Client: My target is a calcium-binding protein from Cyanobacteriota: MLDGSTGSDTLRGGKGNDTIIGGDGDDFLFGEGGDDSSIGGNGVDRFLLSTNSGIDTILDFEVDKDLLVLGSGLTFSQVAIVQDSGATLIRIAQTGEILANLGGVSANSIGSANFGSTLL

My starting design is a nanobody: QVQLQESGGGSVQAGGSLRLSCVASGSTVSGILMDWYRQAPGKQRELVAGISRDGVPLYGDFVKGRFTISRDNAKNTVYLQMDSLKPEDTAVYYCAAITFYGGRPDGLYWGHGTQVTVSS

The predicted pose of the binder on its target:
């Protein structure tokens, strides 16, 4: 478990299935390897999505504040946004890889504006 | 444990149609994410179609309206209707399932594959 508490933090899960909590402040959450669970908390949070890094479950993605950041050279045109059981899956259309599961988020609310840059 | 059994593969002339079936056991098809993948010799496995737990379809770019994924909850079966088949559609087609527990991915299950051969 990683917990940023307060302040703007950069959190890296590393290998394994991790739980990552940003806390207060504008945080950067890097699940990296394994199927990770992330809670951004308050503030404007950024969640890095990378290929071959397992599925990141983001429990509290705030559509009006938070951003998904595509790593691994991915572009927005390569992802599909799919409604699934009260949540939204971010998938790579060509390979079918699931990058993220956004809990409690409607797929209709996610578009290119919800994707940000890896650079601060 | 989820078990998946594909059927419906075979040989067909270009322009023809086939319907693949994937019967699930150990879970209901409405409770799992179901995908069809294909792999031709010497090529990477690619997504053909997926159907979310809400029944929302996703198609690979090469499909271009030729294939339709559907689900029959009463028969616990997912179908892939393949129309306007081309020789480049020749591949082994695999059914795959992703299960979830507590909103997190819980397991990935594969069928054994069914051969589709399209002759010119």

How does it sit?

Consultant: The structures and changes in binding here all come from computation, not measurement. Residues are numbered sequentially along each chain, without an antibody scheme.

The binder's CDR2 lies along target residues Val82 to Ser85, where Arg53 forms a salt bridge with target Asp84. Binder Asp35 pairs with target Arg91, and binder Leu33 rests on target Leu89 and Ile98. Framework residues Tyr37 and Leu47 meet the target loop around Gly96, while CDR3 reaches target Ser37, Ile55 and Asn101.

Client: What does L33F/D54E/F100Y do?

Consultant: It is predicted to weaken binding greatly, leaving no reliable pose. Binder Leu33 normally nestles against target Leu89 and Ile98, and binder Asp54 hydrogen-bonds to the backbone of target Ser85. All the replacements are larger, so crowding is plausible, but none can be singled out.

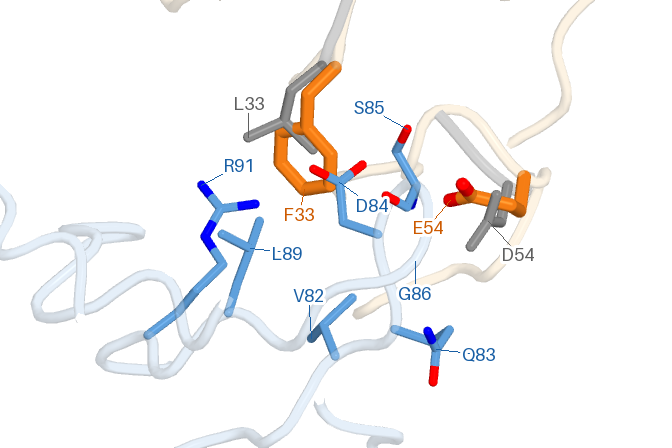
L33F/D54E overlaid on the earlier pose near target Asp84, Ser85 and Leu89, with old side chains gray, new ones orange and target residues blue. These views use one predicted model apiece and draw its polar contacts as dashes; some don't hold up in repeat predictions, and the text doesn't count them.

Client: And R53F/I98S/R104Y?

Consultant: This mutant is predicted to weaken binding severely, and it cannot be placed with confidence. Phenylalanine cannot reproduce Arg53's salt bridge to target Asp84, and the arginine that hydrogen-bonds to target Ser37 goes too. Binder Ile98 only grazes the target, so the arginines seem likelier causes.

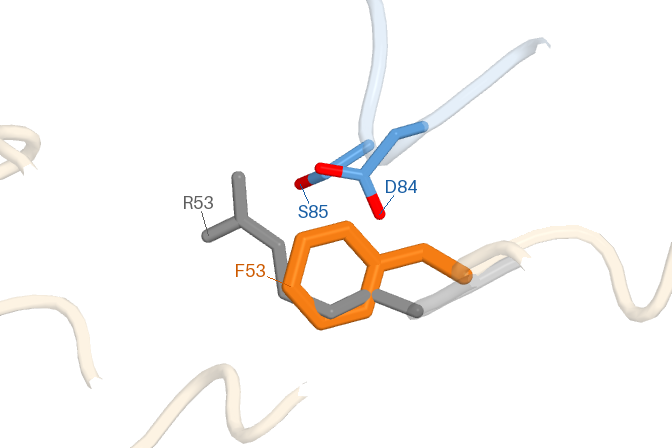
R53F overlaid on the earlier pose beside target Asp84 and Ser85.

Client: How about R53N/V56Y/P105I?

Consultant: Binding is predicted to weaken sharply, with no dependable pose. Asparagine is polar but lacks the charge to pair with target Asp84. The mutant also adds bulk near target Val82 and removes a proline that rests on target Asp35 and Ile55 and may shape CDR3.

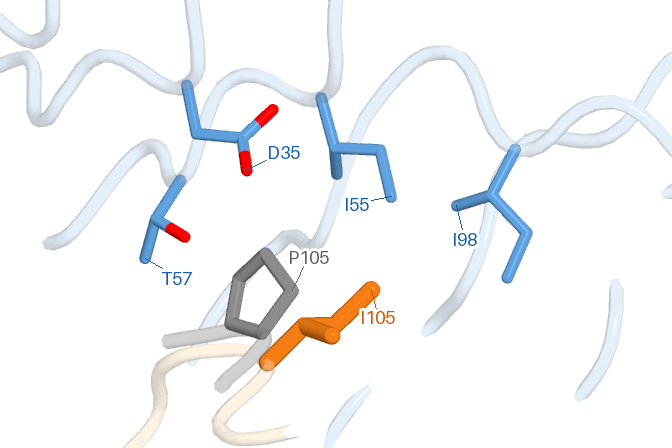
P105I with target Asp35, Ile55, Thr57 and Ile98.

Client: What happens with D54S/I98T?

Consultant: It is predicted to strengthen binding and becomes the running best. Ser54 keeps the hydrogen bond to the backbone of target Ser85 and leans on Gln83 instead of Asp84. Removing a negative charge beside that acidic target residue probably helps, though the substitution is not isolated. Binder Thr98, like the isoleucine, hardly reaches the target.

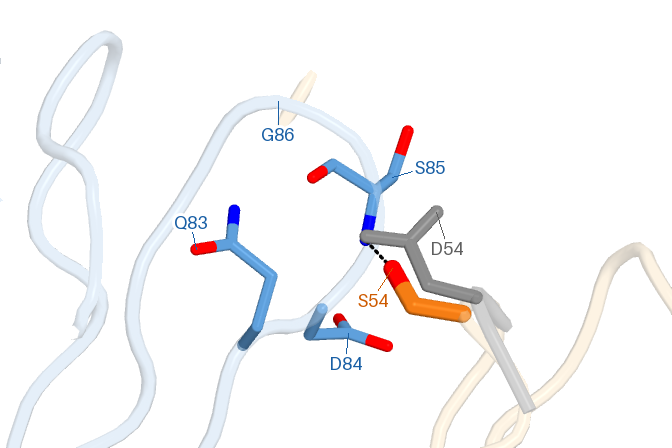
D54S beside target Gln83, Asp84 and Ser85.

Client: On that background, V56L/L58Y/R104Y/P105L?

Consultant: The prediction is much weaker binding and no trustworthy pose. Binder Leu58 ordinarily fits against target Ala80 and Arg91, where tyrosine may be too large. Arg104 and Pro105, which hold CDR3 against target Ser37, Thr57 and Ile55, change as well, so the cause is unresolved.

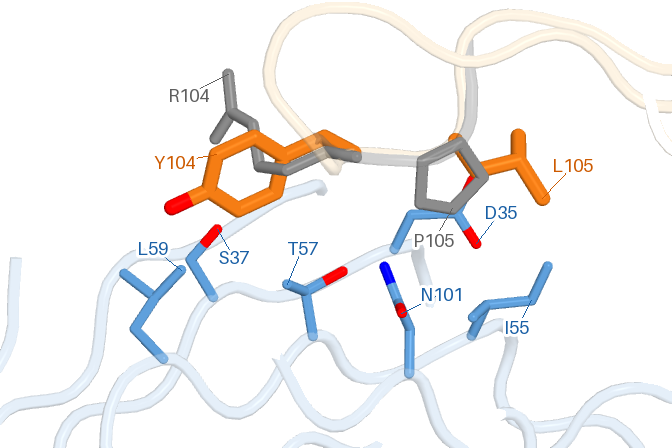
R104Y/P105L overlaid on the earlier pose near target Ser37, Ile55 and Thr57.

Client: What of R53Y/V56Y?

Consultant: These substitutions are predicted to weaken binding heavily, and the pose becomes uncertain. The salt bridge to target Asp84 is again removed, and a large ring replaces the valine lying on target Val82. Either could unseat CDR2.

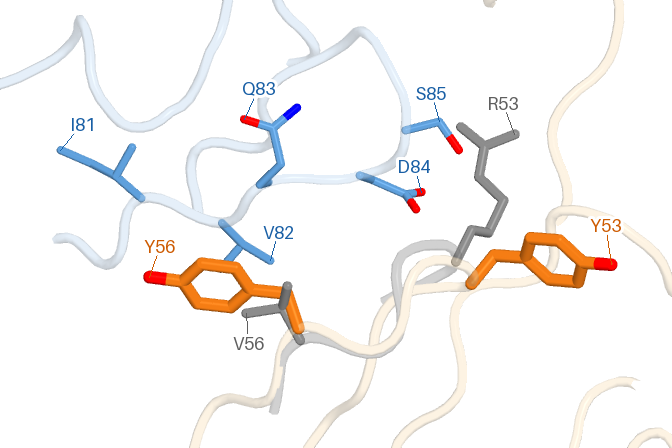
R53Y/V56Y along target Val82, Gln83, Asp84 and Ser85.

Client: And V56S/G102F/L108Q?

Consultant: Predicted binding is essentially unchanged, so the running best stays. Ser56 trades valine's contact with target Val82 for a hydrogen bond to the backbone of Gln83, perhaps an even exchange. Binder positions 102 and 108 make no lasting contact before or after.

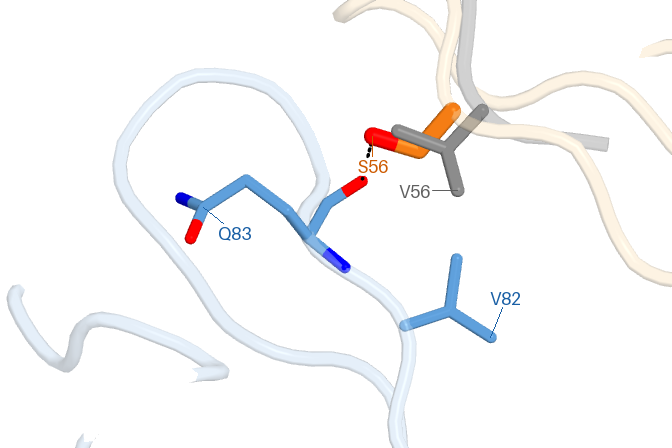
V56S beside target Val82 and Gln83.

Client: How does V56S/P57L/T98M fare?

Consultant: This mutant is predicted to strengthen binding, and all three substitutions carry forward. Ser56 again bonds to the backbone of target Gln83, while binder Leu57 stays clear of the target. The long, flexible Met98 reaches a hydrophobic patch, target Ile55 and Ile98, that threonine scarcely touches. That likely contributes, although binder Leu33 loses its hold on target Leu89 and Ile98.

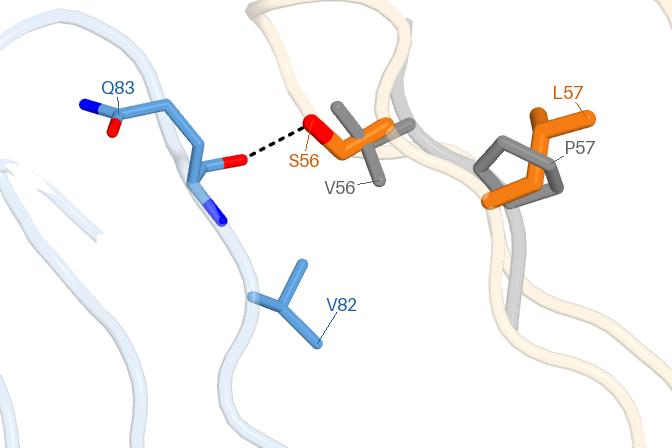
V56S/P57L with target Val82 and Gln83.

Client: What about T28S/M98T/D106S?

Consultant: It is predicted to weaken binding. Returning to threonine gives up the packing on target Ile55 and Ile98. Binder positions 28 and 106 have no steady contacts either way, which supports a role for methionine without proving it.

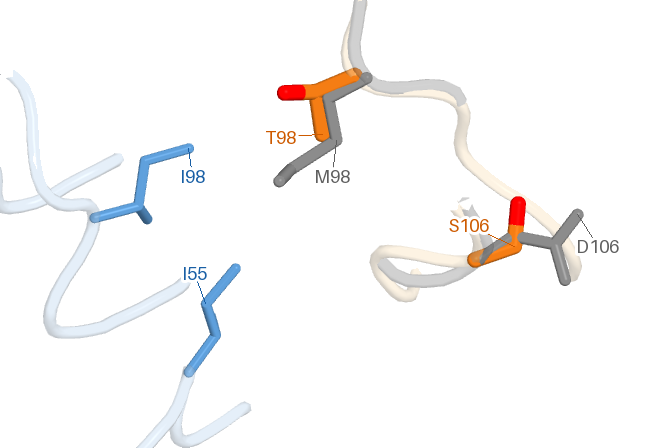
M98T/D106S with target Ile55 and Ile98.

Client: And S56D/G103D?

Consultant: Weaker binding is predicted, even though binder Asp56 keeps the hydrogen bond to target Gln83 and binder Asp103 keeps its backbone bond to target Asn101. Lost contacts do not explain this. The added negative charges may be unwelcome against an acidic target, or costly to shield from water.

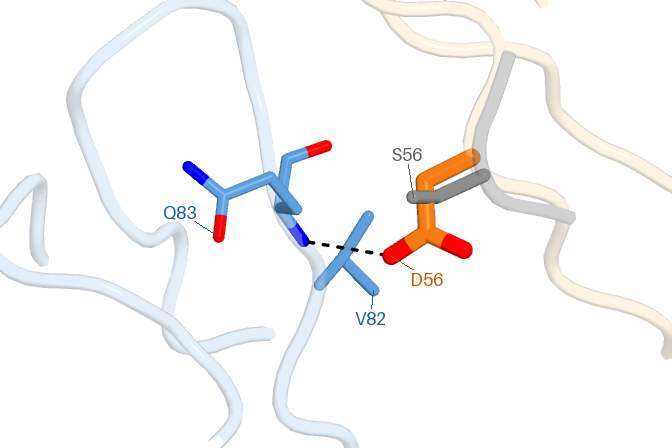
S56D beside target Val82 and Gln83.

Client: What does L33M/S54K/F100I/P105F give?

Consultant: It is predicted to weaken binding drastically, with no convincing pose. Binder Leu33 and Phe100 only brush the target in the running best. Suspicion therefore leans toward the bulky replacements for Ser54, tucked against target Gln83 and Asp84, and for Pro105, on target Ile55.

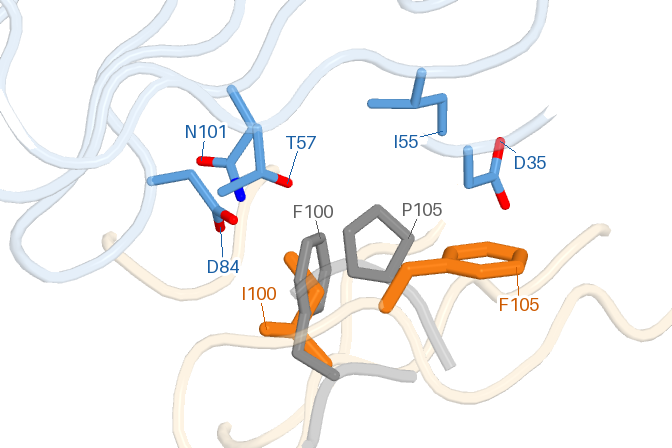
P105F/F100I overlaid on the earlier pose near target Ile55, Asp84 and Asn101.

Client: How about Y101L/G102F?

Consultant: Binding is predicted to stay about level, and the running best stands. Neither CDR3 position engages the target steadily, before or after, so the added ring apparently finds nothing to rest on.

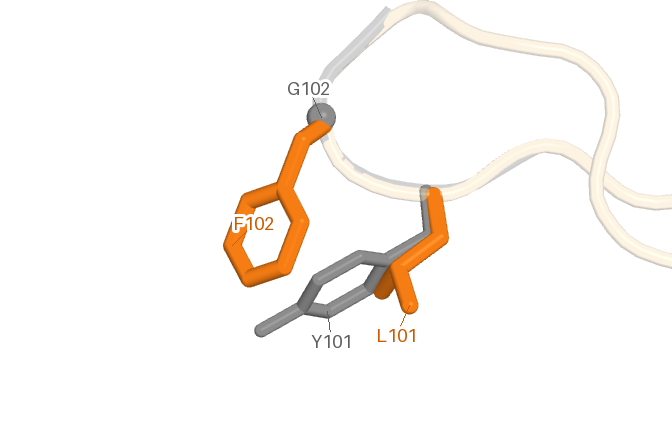
Y101L/G102F, with no target residue close enough to draw.

Client: And S56N/R104P?

Consultant: The pair is predicted to weaken binding greatly. Asn56 still touches target Gln83 but loses the hydrogen bond. Pro104 only skims target Ser37 and Thr57, whereas arginine bonds to Ser37 and lies across Thr57 and Leu59. Since earlier designs manage without the bond from position 56, losing the arginine, or stiffening its loop, probably matters more.

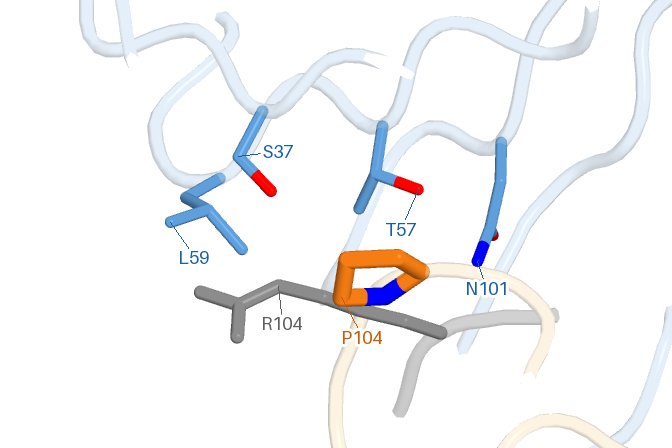
R104P near target Ser37, Thr57 and Leu59.

Client: What happens with D35F/R53G/R104S?

Consultant: Predicted binding falls steeply, and no pose is credible. Binder Asp35 can no longer pair with target Arg91, nor position 53 with target Asp84, and serine is probably too short to replace Arg104 at target Ser37. Their separate costs are unknown.

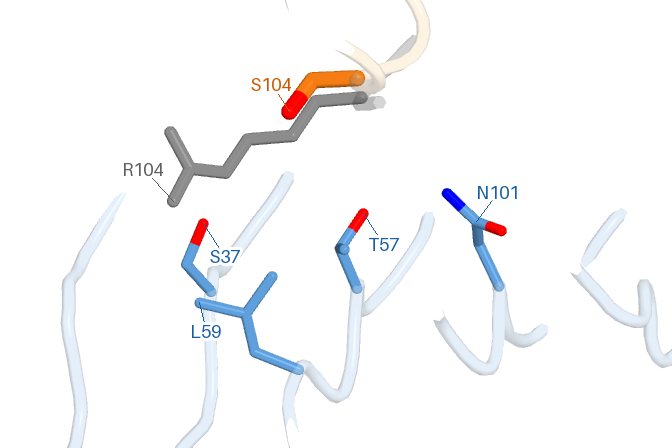
R104S overlaid on the earlier pose near target Ser37, Thr57 and Leu59.

Client: What of S52M/S54P/S56P/R104Y?

Consultant: It is predicted to weaken binding severely, leaving the placement unresolved. The binder's serines hydrogen-bond to the target backbone at Gln83 and Ser85. Methionine and proline have no hydroxyl to offer, and prolines may distort CDR2. Losing Arg104 could compound the damage.

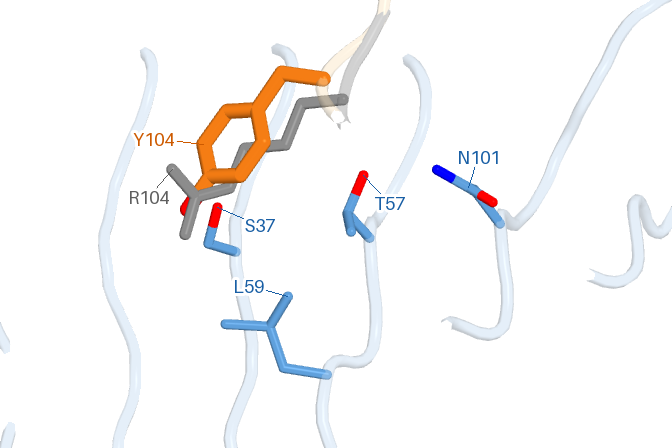
R104Y overlaid on the earlier pose near target Ser37, Thr57 and Leu59.

Client: And D35N/S54V/F100K/R104N?

Consultant: Far weaker binding is predicted, without a reliable pose. Asparagine resembles binder Asp35 in shape but lacks the charge for target Arg91. Valine removes the hydroxyl near target Ser85, and Asn104 lacks arginine's reach toward target Ser37. Any of these could contribute.

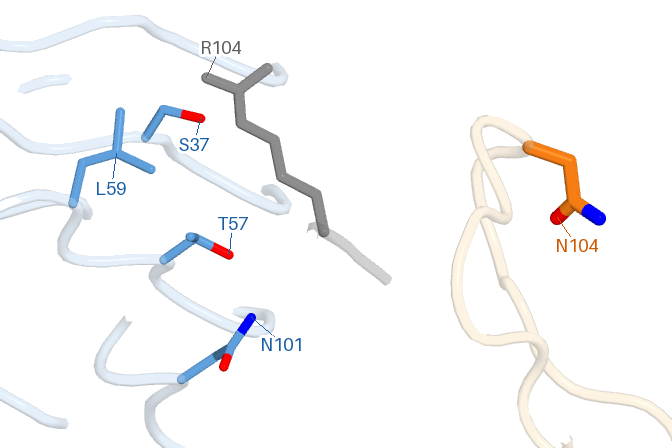
R104N overlaid on the earlier pose near target Ser37, Thr57 and Leu59.

Client: How does I32L/Y101L/G103I/L108Q do?

Consultant: It is predicted to strengthen binding and takes over as the running best. Binder Ile103 keeps glycine's backbone bond to target Asn101 and adds a side chain that settles against target Thr57, Leu59 and Ala87. The other substituted residues make no stable contact, so this packing is the likeliest source. Elsewhere, binder Leu33 regains target Leu89, while Arg104 slips off target Thr57.

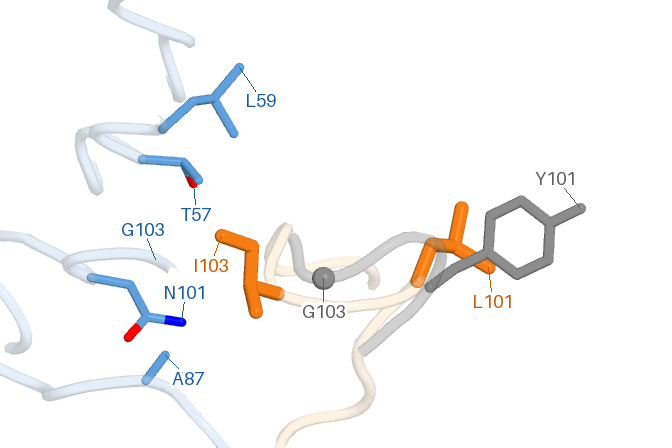
G103I/Y101L with target Thr57, Leu59, Ala87 and Asn101.

Client: What about S52H/S54H?

Consultant: This mutant is predicted to weaken binding. His52 finds a hydrogen bond to target Arg91 and His54 one to the backbone of target Ser85, but the serines' bonds to the Gln83 backbone disappear. Binder Leu33, Ser56 and Leu58 also lose packing, suggesting that the rings disturb a close fit.

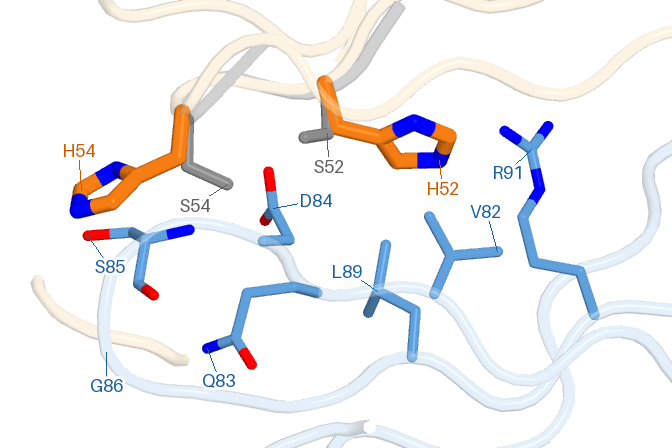
S52H/S54H among target Gln83, Asp84, Ser85 and Arg91.

Client: And D35K/S52N/R53H/L58Y?

Consultant: It is predicted to weaken binding sharply, with no secure pose. Lys35 would put a positive charge opposite target Arg91, and the mostly neutral His53 is a poor partner for target Asp84. Binder Ser52 and Leu58, which flank target Val82 and Gln83, also give way to larger residues, so no single cause stands out.

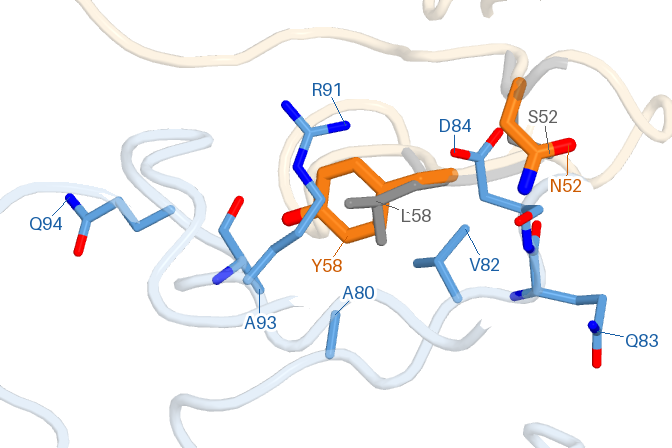
L58Y/S52N overlaid on the earlier pose near target Ala80, Val82, Gln83 and Arg91.

Client: Which design is best overall?

Consultant: The one carrying I32L/D54S/V56S/P57L/I98M/Y101L/G103I/L108Q. It has a confident modelled interface and is predicted to bind far more strongly than the start.

Its sequence is: QVQLQESGGGSVQAGGSLRLSCVASGSTVSGLLMDWYRQAPGKQRELVAGISRSGSLLYGDFVKGRFTISRDNAKNTVYLQMDSLKPEDTAVYYCAAMTFLGIRPDGQYWGHGTQVTVSS

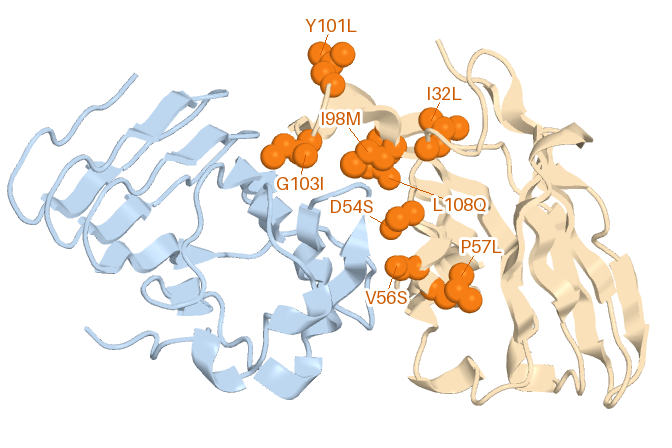
The final complex, with the target pale blue, the binder pale orange and side chains differing from the start as orange spheres.

Client: So what does this target want from a binder?

Consultant: The predictions favor small hydroxyl side chains at binder positions 52, 54 and 56, hydrogen-bonding to the target backbone around Gln83. They favor complementary charges, with binder Asp35 facing target Arg91 and binder Arg53 facing target Asp84, and they favor keeping Arg104 by target Ser37.

Hydrophobic packing does the rest. Binder Met98 covers target Ile55 and Ile98, binder Ile103 meets target Thr57, Leu59 and Ala87, and binder Leu33, Leu58 and Pro105 keep their original contacts, as do framework Tyr37 and Leu47.

The predictions argue against bulky residues or prolines at the CDR2 serines, acidic residues at binder positions 54, 56 and 103, and giving up either salt bridge or Arg104. Every mutant changes several residues, so these preferences for individual positions remain inferences.